Editing a minibinder against a Limnohabitans prolyl isomerase

The target is a peptidyl-prolyl cis-trans isomerase from an unclassified Limnohabitans, possibly a single domain of it.

Target sequence: MKLTVTNTSGTSTFYTQTISVPEPQVTLVTTLGTVVMELNPTAAPITVKNFLSYVNQSPSFYKDTLFHRVISGFMAQGGGFTTGMTQKSGLSSAITLESQNGLLNVRASVAMARTSVADSATSQFFVNLVDNAFLNYASANSPGYAVFGKVVSGMDVIDLMATQPTQTVGSNQNVPVTDITITSATQTQ

Starting binder sequence: MTVREQLRALVEEVFAGEGEPMDLLKRFLKLSPIYKKDHPNDPFLRQVERVMAKVIAENGLLGN

Structure prediction before any mutation:
């Protein structure tokens, strides 16, 4: 913000001050521990707005959802199913894919799951356990996955998820045998 | 078989419509870091990566 002050003799001064607005943070309390994610609304405005619209419901949409697909050496995915692999209802409309935002699918980054349709993300997200460059935007035919934040605390909890036994439940592969449940999701910054 | 030959075989199975998609992904996840360590900028790896990105998307391996 720039403020110019001009005195009665026509001499002007200006003051500049950088206004720092903290990035939004979401705290997920899970049955394996607490994870804090910092979101990037500058890079992914549509995606962050969508994610927070689920977080900030009363009760949060993410309450009682699972990390239901966990693949060691790859990623941990959640936010769409409840116990018994029941798809949680009440999804909002799908959003535009923001995968060309300069954020990369590196370890600890958070991105939106989607179908084969680029503009199909709703509530489900995943945390990259490793750098997954092949999930980045390459072309219109390989548009990748939209990173919208990163884990700033509790990456050890995400790593612990990756050590848990998994099973197939119906058509869903790599489901943790013991539910990893989000017991609360709160915007804490 | 070299790591490069194993990655090529993986791509050939994808184009032939052979193999279970999750098994193909897990083979890629095992082989890709090994190849990248010795060949970090090889266009061949990026081509395999693009093939595997399509396998993921078309088979819902990161699906809703």
């Amino acid at each position: 913000m720039k403020l110019t002050v001009t005195n009665t003799s026509g001499t002007s001064t200006f003051y500049t001050q950088t206004i720092s607005v903290p990035e939004p943070q979401v705290t997920l309390v899970t049955t394996l521990g607490t994870v804090v994610m910092e979101l990037n609304p500058t890079a992914a405005p549509i995606t962050v707005k969508n994610f927070l619209s689920y977080v900030n419901q009363s009760p949060s949409f993410y309450k009682d959802t699972l990390f239901h697909r966990v693949i060691s050496g790859f990623m941990a995915q959640g936010g769409g199913f409840t116990t018994g692999m029941t798809q949680k209802s009440g999804l909002s409309s799908a959003i535009t894919l923001e995968s060309q935002n300069g954020l990369l699918n590196v370890r600890a980054s958070v991105a939106m799951a989607r179908t084969s349709v680029a503009d199909s993300a709703t509530s489900q997200f995943f945390v990259n356990l490793v750098d997954n460059a092949f999930l980045n935007y390459a072309s219109a035919n390989s548009p990748g996955y939209a990173v919208f934040g990163k884990v700033v605390s509790g990456m050890d909890v995400i790593d612990l998820m990756a050590t848990q036994p998994t099973q197939t439940v119906g058509s869903n592969q790599n489901v943790p045998v013991t539910d990893i449940t989000i017991t609360s999701a709160t915007q804490t910054q | 078989m070299t790591v490069r030959e194993q990655l090529r075989a993986l791509v050939e199975e994808v184009f032939a419509g052979e193999g279970e998609p999750m098994d193909l992904l897990k083979r890629f996840l095992k082989l890709s870091p090994i190849y990248k360590k010795d060949h970090p900028n090889d266009p061949f790896l990026r081509q395999v990566e693009r093939v595997m990105a399509k396998v993921i998307a078309e088979n819902g391996l990161l699906g809703n």

All the structures and effects on binding described here came from prediction, and none from a laboratory test.

The first round paired E49F, in the binder's third helix, with L61Y, in its C-terminal loop. With these edits, predicted affinity fell sharply. Binder Glu49 had rested against target Phe134, and the backbone of binder Leu61 had hydrogen-bonded to target Arg69. The variant could not be placed reliably on the target, so there were no new contacts to read. Either aromatic ring may have been too bulky, but the pairing left the blame unassigned, and the starting sequence remained the working design.

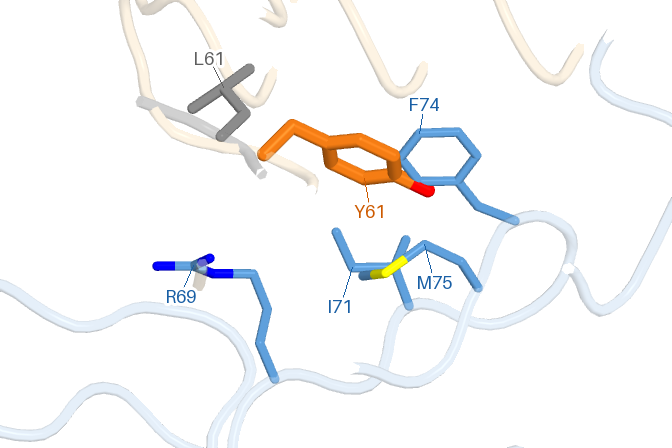
L61Y laid onto the earlier pose near target Arg69, Ile71, Phe74 and Met75, with the old side chain gray, the new one orange and target residues blue. These views use one predicted model apiece and draw its polar contacts as dashes; the text follows the consensus of the predictions, so the two can differ.

The next round made N64G at the binder's C-terminus, a change predicted to hurt binding. Asn64 had lain against target Arg114 and hydrogen-bonded to the backbone of both that residue and Ser120. Glycine only grazed target Arg114 and Gln124, and the neighbouring binder Gly63 lost its backbone hydrogen bond to target Arg69. The tail probably needed a side chain here to hold it against the target's loops. Asn64 stayed.

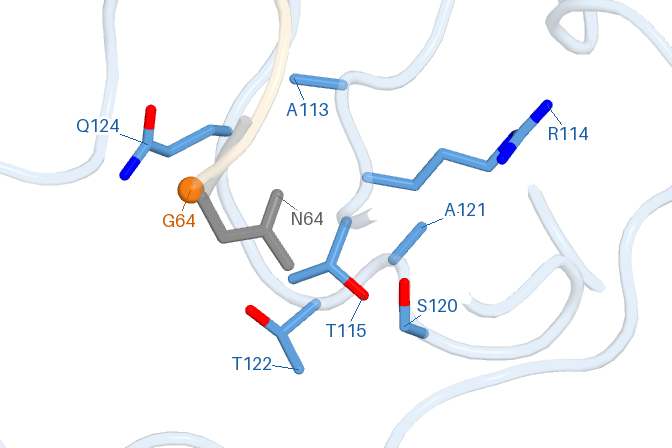
N64G beside target Arg114, Ser120 and Gln124.

Then came L62H, in the same tail. Honestly, this mutant looked like a large step backward in the prediction. Leu62 had sat among target Phe74, Met75, Phe126, Leu135 and Tyr145, with a backbone-to-backbone hydrogen bond to target Arg114. With histidine, no dependable binding arrangement emerged. A flat, polar imidazole was presumably a poor substitute for a branched hydrocarbon in so greasy a pocket, and the leucine was retained.

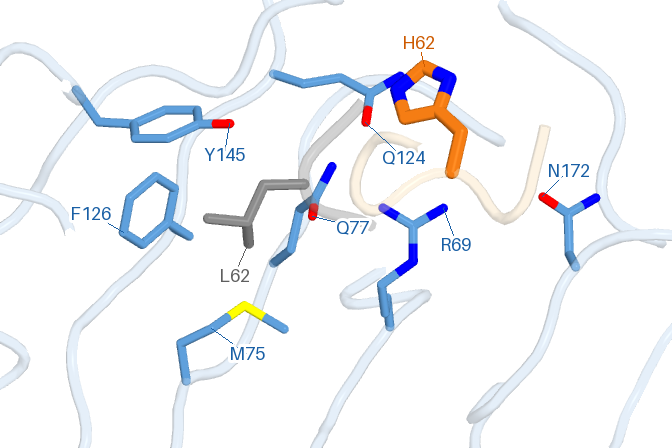
L62H laid onto the earlier pose near target Met75, Gln77, Phe126 and Tyr145.

The following round combined E20L, in the loop before the binder's second helix, with L25Y, within that helix. Predicted binding was greatly diminished. Glu20 had hydrogen-bonded to target Gln173, and Leu25 had leaned on target Phe74 and Phe134, whereas the double mutant's position on the target was uncertain. A leucine side chain cannot make the glutamate's hydrogen bond, and tyrosine may have crowded the phenylalanines, but the two effects could not be separated. Neither edit was kept.

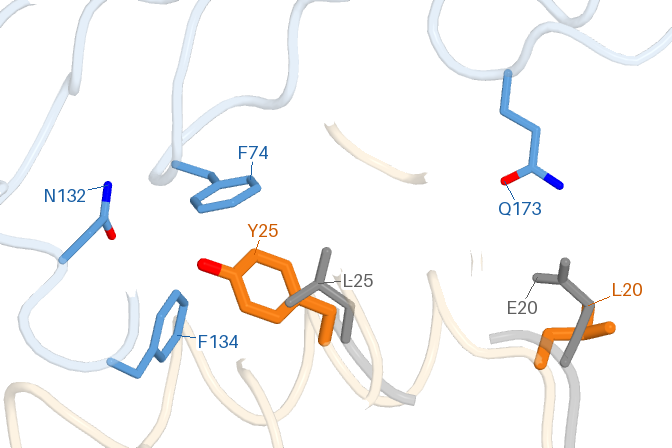
E20L and L25Y with target Phe74, Phe134 and Gln173.

With F28V, also in the second helix, the binder's predicted affinity dropped. Phe28 had lain against target Phe134, while valine made no lasting contact with the target, and binder Met22 lost touch with target Gln173. Valine is short and branches close to the backbone, so it may have left a gap or sat less comfortably in the helix. The working design was unchanged.

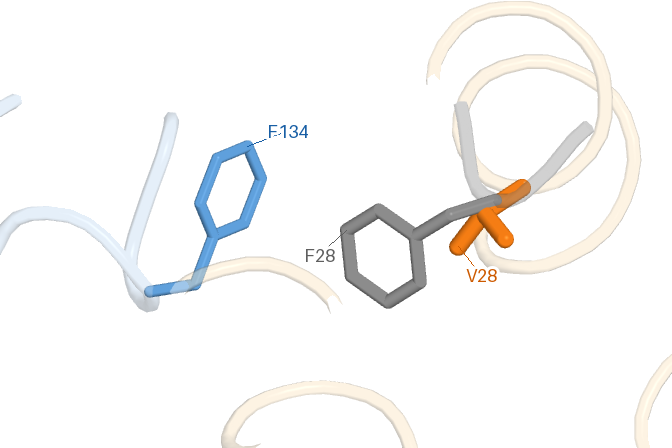
F28V next to target Phe134.

Another round tried F28M at the same position, and the change was about neutral for predicted binding. Methionine made no consistent target contact either. Binder Leu25 also came away from target Phe74 and Phe134, while binder Lys26 gained contact with target Ile71. Touching Phe134 from position 28 thus seemed dispensable, and methionine may have fared better than valine because it is longer and more at home in a helix. With nothing gained, Phe28 stayed.

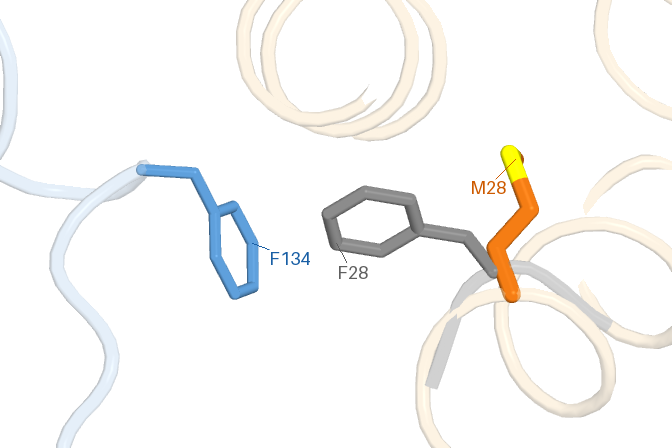
F28M next to target Phe134.

The next edit was N64I, back at the C-terminus, and in the model it looked like an improvement. Isoleucine gave up the asparagine's hydrogen bonds but nestled against target Ala113, Arg114, Thr115 and Gln124, and its backbone hydrogen-bonded to Gln124. Elsewhere, binder Glu20 lost its hydrogen bond to target Gln173. Taken with the glycine result, this suggested that the site rewarded a side chain that filled it. Polar residues such as arginine and threonine still offer carbon surface for an aliphatic group to cover. N64I entered the working design.

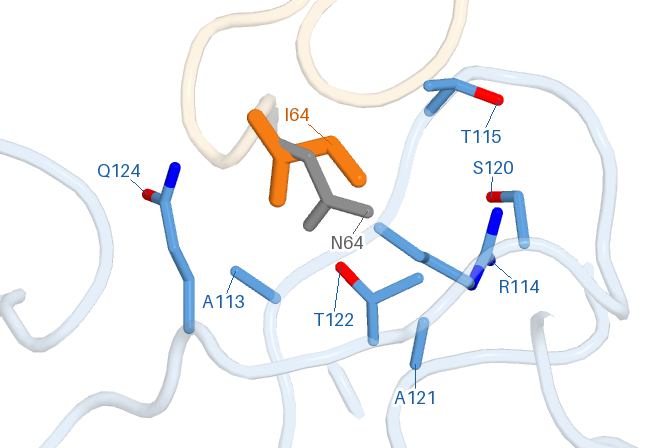
N64I among target Ala113, Arg114, Thr115 and Gln124.

The round after that introduced F15K in the binder's first helix and A57V in its third. Binding was predicted to be enhanced. Position 15 had no regular contact with the target as either phenylalanine or lysine. Ala57 had only brushed target Ser116 and Tyr145, and the larger valine settled against Ser116. Meanwhile, binder Met22 lost contact with target Gln173, and binder Lys26 lost its hydrogen bond to target Asn174. Valine may have closed a small gap, but lysine could have acted through the binder's own fold, so neither could take sole credit. Both were carried forward.

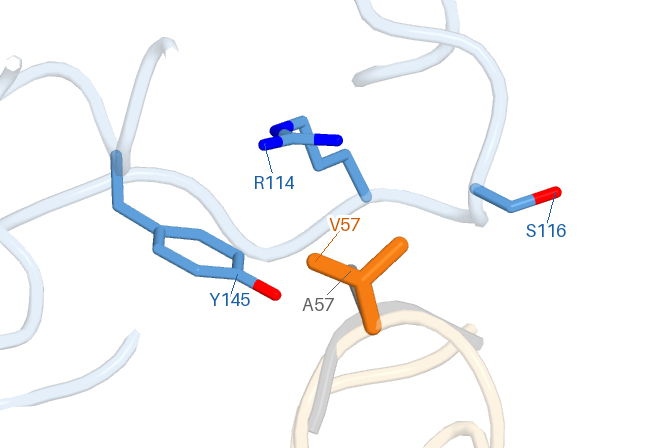
A57V near target Arg114, Ser116 and Tyr145.

With L29W, in the second helix, computed affinity stayed about where it was. Leu29 had touched target Phe74 and Phe134, and tryptophan kept those contacts while also reaching target Ile71. Binder Leu25, one turn away, lost contact with Phe74. There was apparently room for a larger hydrophobic group, though perhaps at its neighbour's expense. The edit was not adopted.

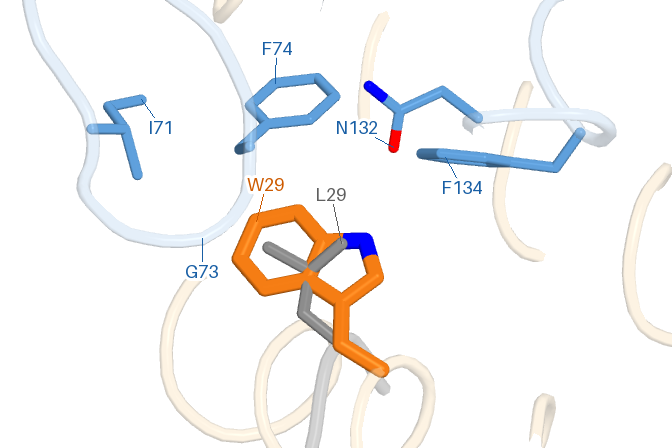
L29W beside target Ile71, Phe74 and Phe134.

Next, I56F in the third helix was paired with L62M in the tail, and the change was predicted to hurt binding badly. In the working design, Ile56 touched target Phe74, Phe134 and Tyr145; phenylalanine exchanged Tyr145 for Leu135. Met62 kept most of the leucine's contacts, including the backbone bond to target Arg114, but lost target Leu135.

The rest of the tail adjusted as well. Binder Gly63 traded its backbone hydrogen bond to target Arg69 for one to Arg114, binder Leu61 bonded to Arg69 instead, and binder Ile64 left target Ala113. Binder Met52 also lost target Phe134. Both substitutions were hydrophobic, so shape seemed to matter as well as greasiness, although either one could have caused the damage. Both were discarded.

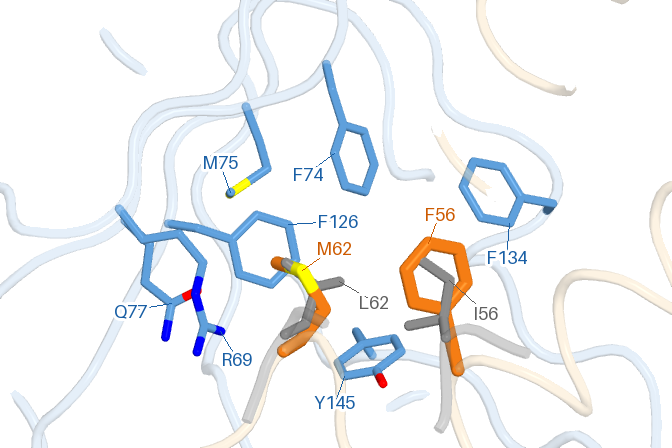
I56F and L62M among target Phe74, Met75, Phe126, Phe134 and Tyr145.

A further round made E49T in the third helix. Judging by the prediction, this mutant was a big step backward. Threonine still touched target Phe134, as glutamate had, and the only contact lost was between binder Met52 and that same ring. The contacts did little to explain so large a drop. Glutamate's charge, reach or greater liking for helices may have mattered, and Glu49 was retained.

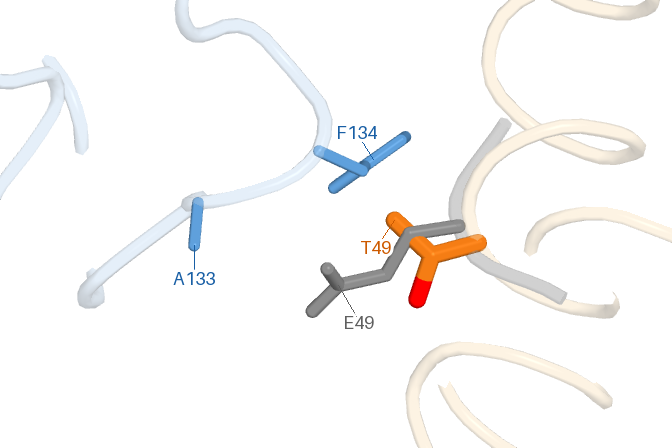
E49T beside target Ala133 and Phe134.

Then L25R and E49R were made together, in the second and third helices. The double mutant's predicted binding was severely diminished. Leu25 had contacted target Phe74 and Phe134, and Glu49 had contacted Phe134, but with the arginines the model found no convincing way to dock the binder. One edit put a charge into a hydrophobic contact and the other reversed a charge, and either might have been enough. The working design stood.

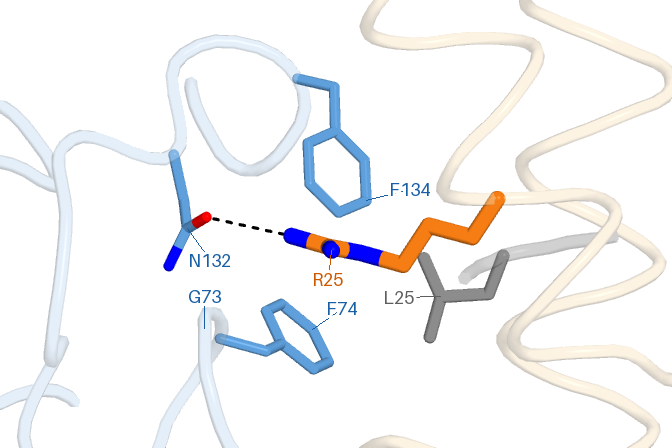
L25R near target Gly73, Phe74 and Phe134.

With L25P alone, predicted affinity fell steeply. Where leucine had met both target Phe74 and Phe134, proline only skimmed Phe134, and binder Ile56 lost contact with target Tyr145. Proline lacks the backbone NH that a helix uses for hydrogen bonding, so it may have distorted the second helix as well as shortening the side chain's reach. Leu25 stayed.

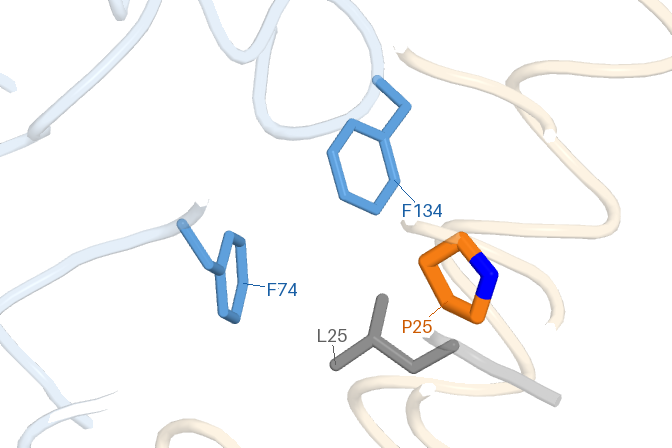
L25P with target Phe74 and Phe134.

The following round returned to position 28 with F28W, a change that came out roughly neutral for computed binding. Tryptophan lay against target Phe134 as phenylalanine had. Binder Ile56 gained contact with target Leu135, while binder Leu29 lost Phe134. Alongside the methionine and valine results, this suggested that the position accepted large hydrophobic side chains without rewarding extra bulk. Phe28 was kept.

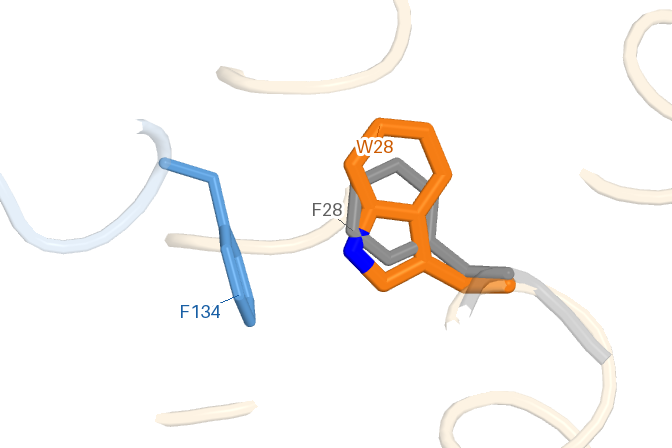
F28W next to target Phe134.

Next was L29E, in the second helix, and honestly the modelled mutant looked like a major step backward. The binder shifted on the target. In place of leucine's contacts with target Phe74 and Phe134, glutamate lay against target Thr166, Gln167 and Asn174, hydrogen-bonding to Thr166 and Thr168 and to the backbone of Gln167 and Asn174.

In that new position, binder Met22 swapped target Ile71 for Gln173, binder Lys36 bonded to target Ser72, and binder Ala53 met target Phe74, while binder Leu25 lost both phenylalanines. The likely reading was that the aromatic patch, which had accepted tryptophan, disfavoured a carboxylate, and that the new hydrogen bonds did not make up for the lost packing. The edit was dropped.

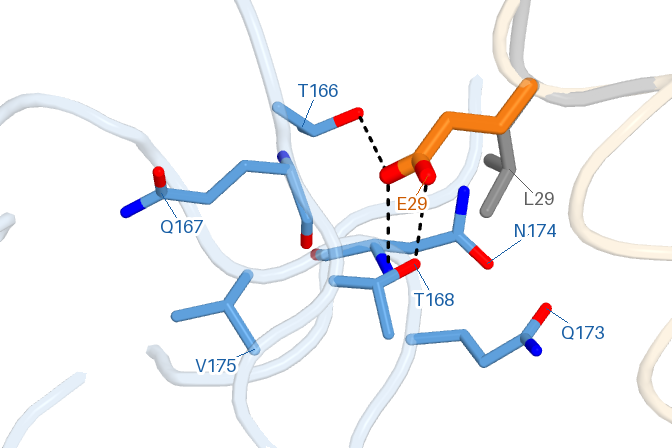
L29E, with the old binder laid onto the new pose, near target Thr166, Gln167, Thr168 and Asn174.

Another round placed S32Y further along the second helix, and predicted binding was enhanced. Ser32 had made no sustained contact with the target, whereas tyrosine reached target Phe134. Binder Leu25, Leu29 and Met52 all lost contact with that ring. However, binder Met22 regained target Gln173, binder Lys26 recovered its hydrogen bond to target Asn174, and binder Val57 reached target Tyr145. The tyrosine probably gave Phe134 a good aromatic partner and let the helices settle a little differently. S32Y joined the working design.

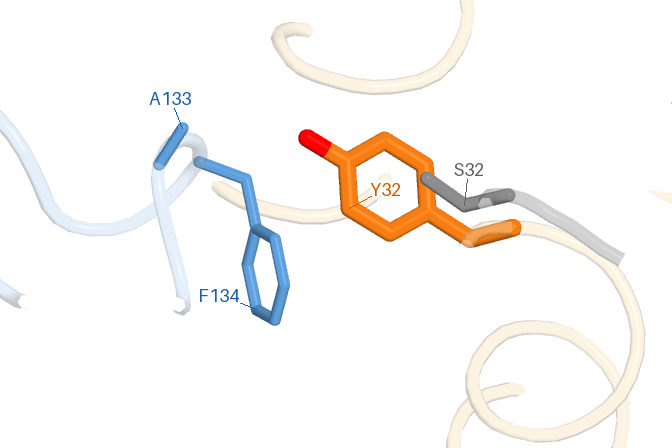
S32Y beside target Ala133 and Phe134.

That design, carrying F15K, S32Y, A57V and N64I, was the best of the run. It was predicted to bind far better than the starting sequence, and its interface was modelled with confidence.

Final binder sequence: MTVREQLRALVEEVKAGEGEPMDLLKRFLKLYPIYKKDHPNDPFLRQVERVMAKVIVENGLLGI

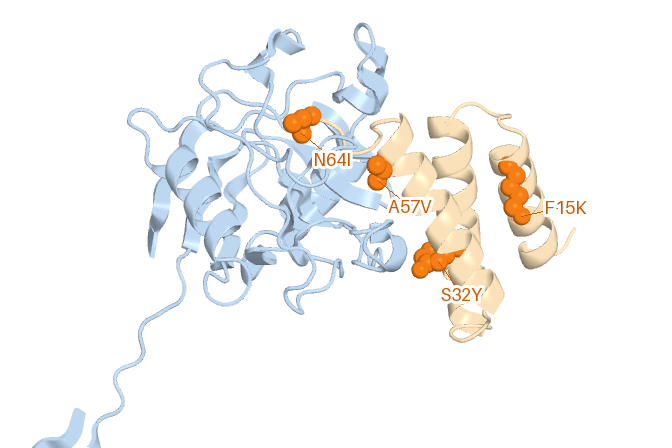
The final complex, with the target pale blue, the binder pale orange and the side chains that differ from the start as orange spheres.

For this target, the predictions favoured a binder with a closely fitted C-terminal tail. Leucine at binder position 62 filled the pocket of target Phe74, Met75, Phe126, Leu135 and Tyr145 while its backbone bonded to target Arg114, and the backbone of binder Gly63 bonded to target Arg69 and Gln77. At binder position 64, isoleucine against target Ala113, Arg114, Thr115 and Gln124 was preferred to asparagine, and asparagine to glycine.

On the binder's helices, the predictions favoured mostly hydrophobic cover for the target's aromatic residues: leucine at 25 and leucine or tryptophan at 29 by Phe74, a large hydrophobic side chain at 28 and tyrosine at 32 by Phe134, and isoleucine at 56 between Phe134 and Tyr145. Glutamate at 49 was the exception, faring better than every variant that replaced it. Binder Val57, tested only together with Lys15, met target Ser116 and Tyr145, while binder Met22 and Lys26 engaged the edge formed by target Ile71, Gln173 and Asn174.

The predictions argued against proline at binder position 25, valine at 28, glutamate at 29, threonine at 49, histidine at 62 and glycine at 64. They also disfavoured the pairs E49F with L61Y, E20L with L25Y, I56F with L62M and L25R with E49R, without showing which partner was responsible. Overall, they favoured well-fitted nonpolar packing over extra side-chain hydrogen bonds, with the tail's backbone bonds left in place.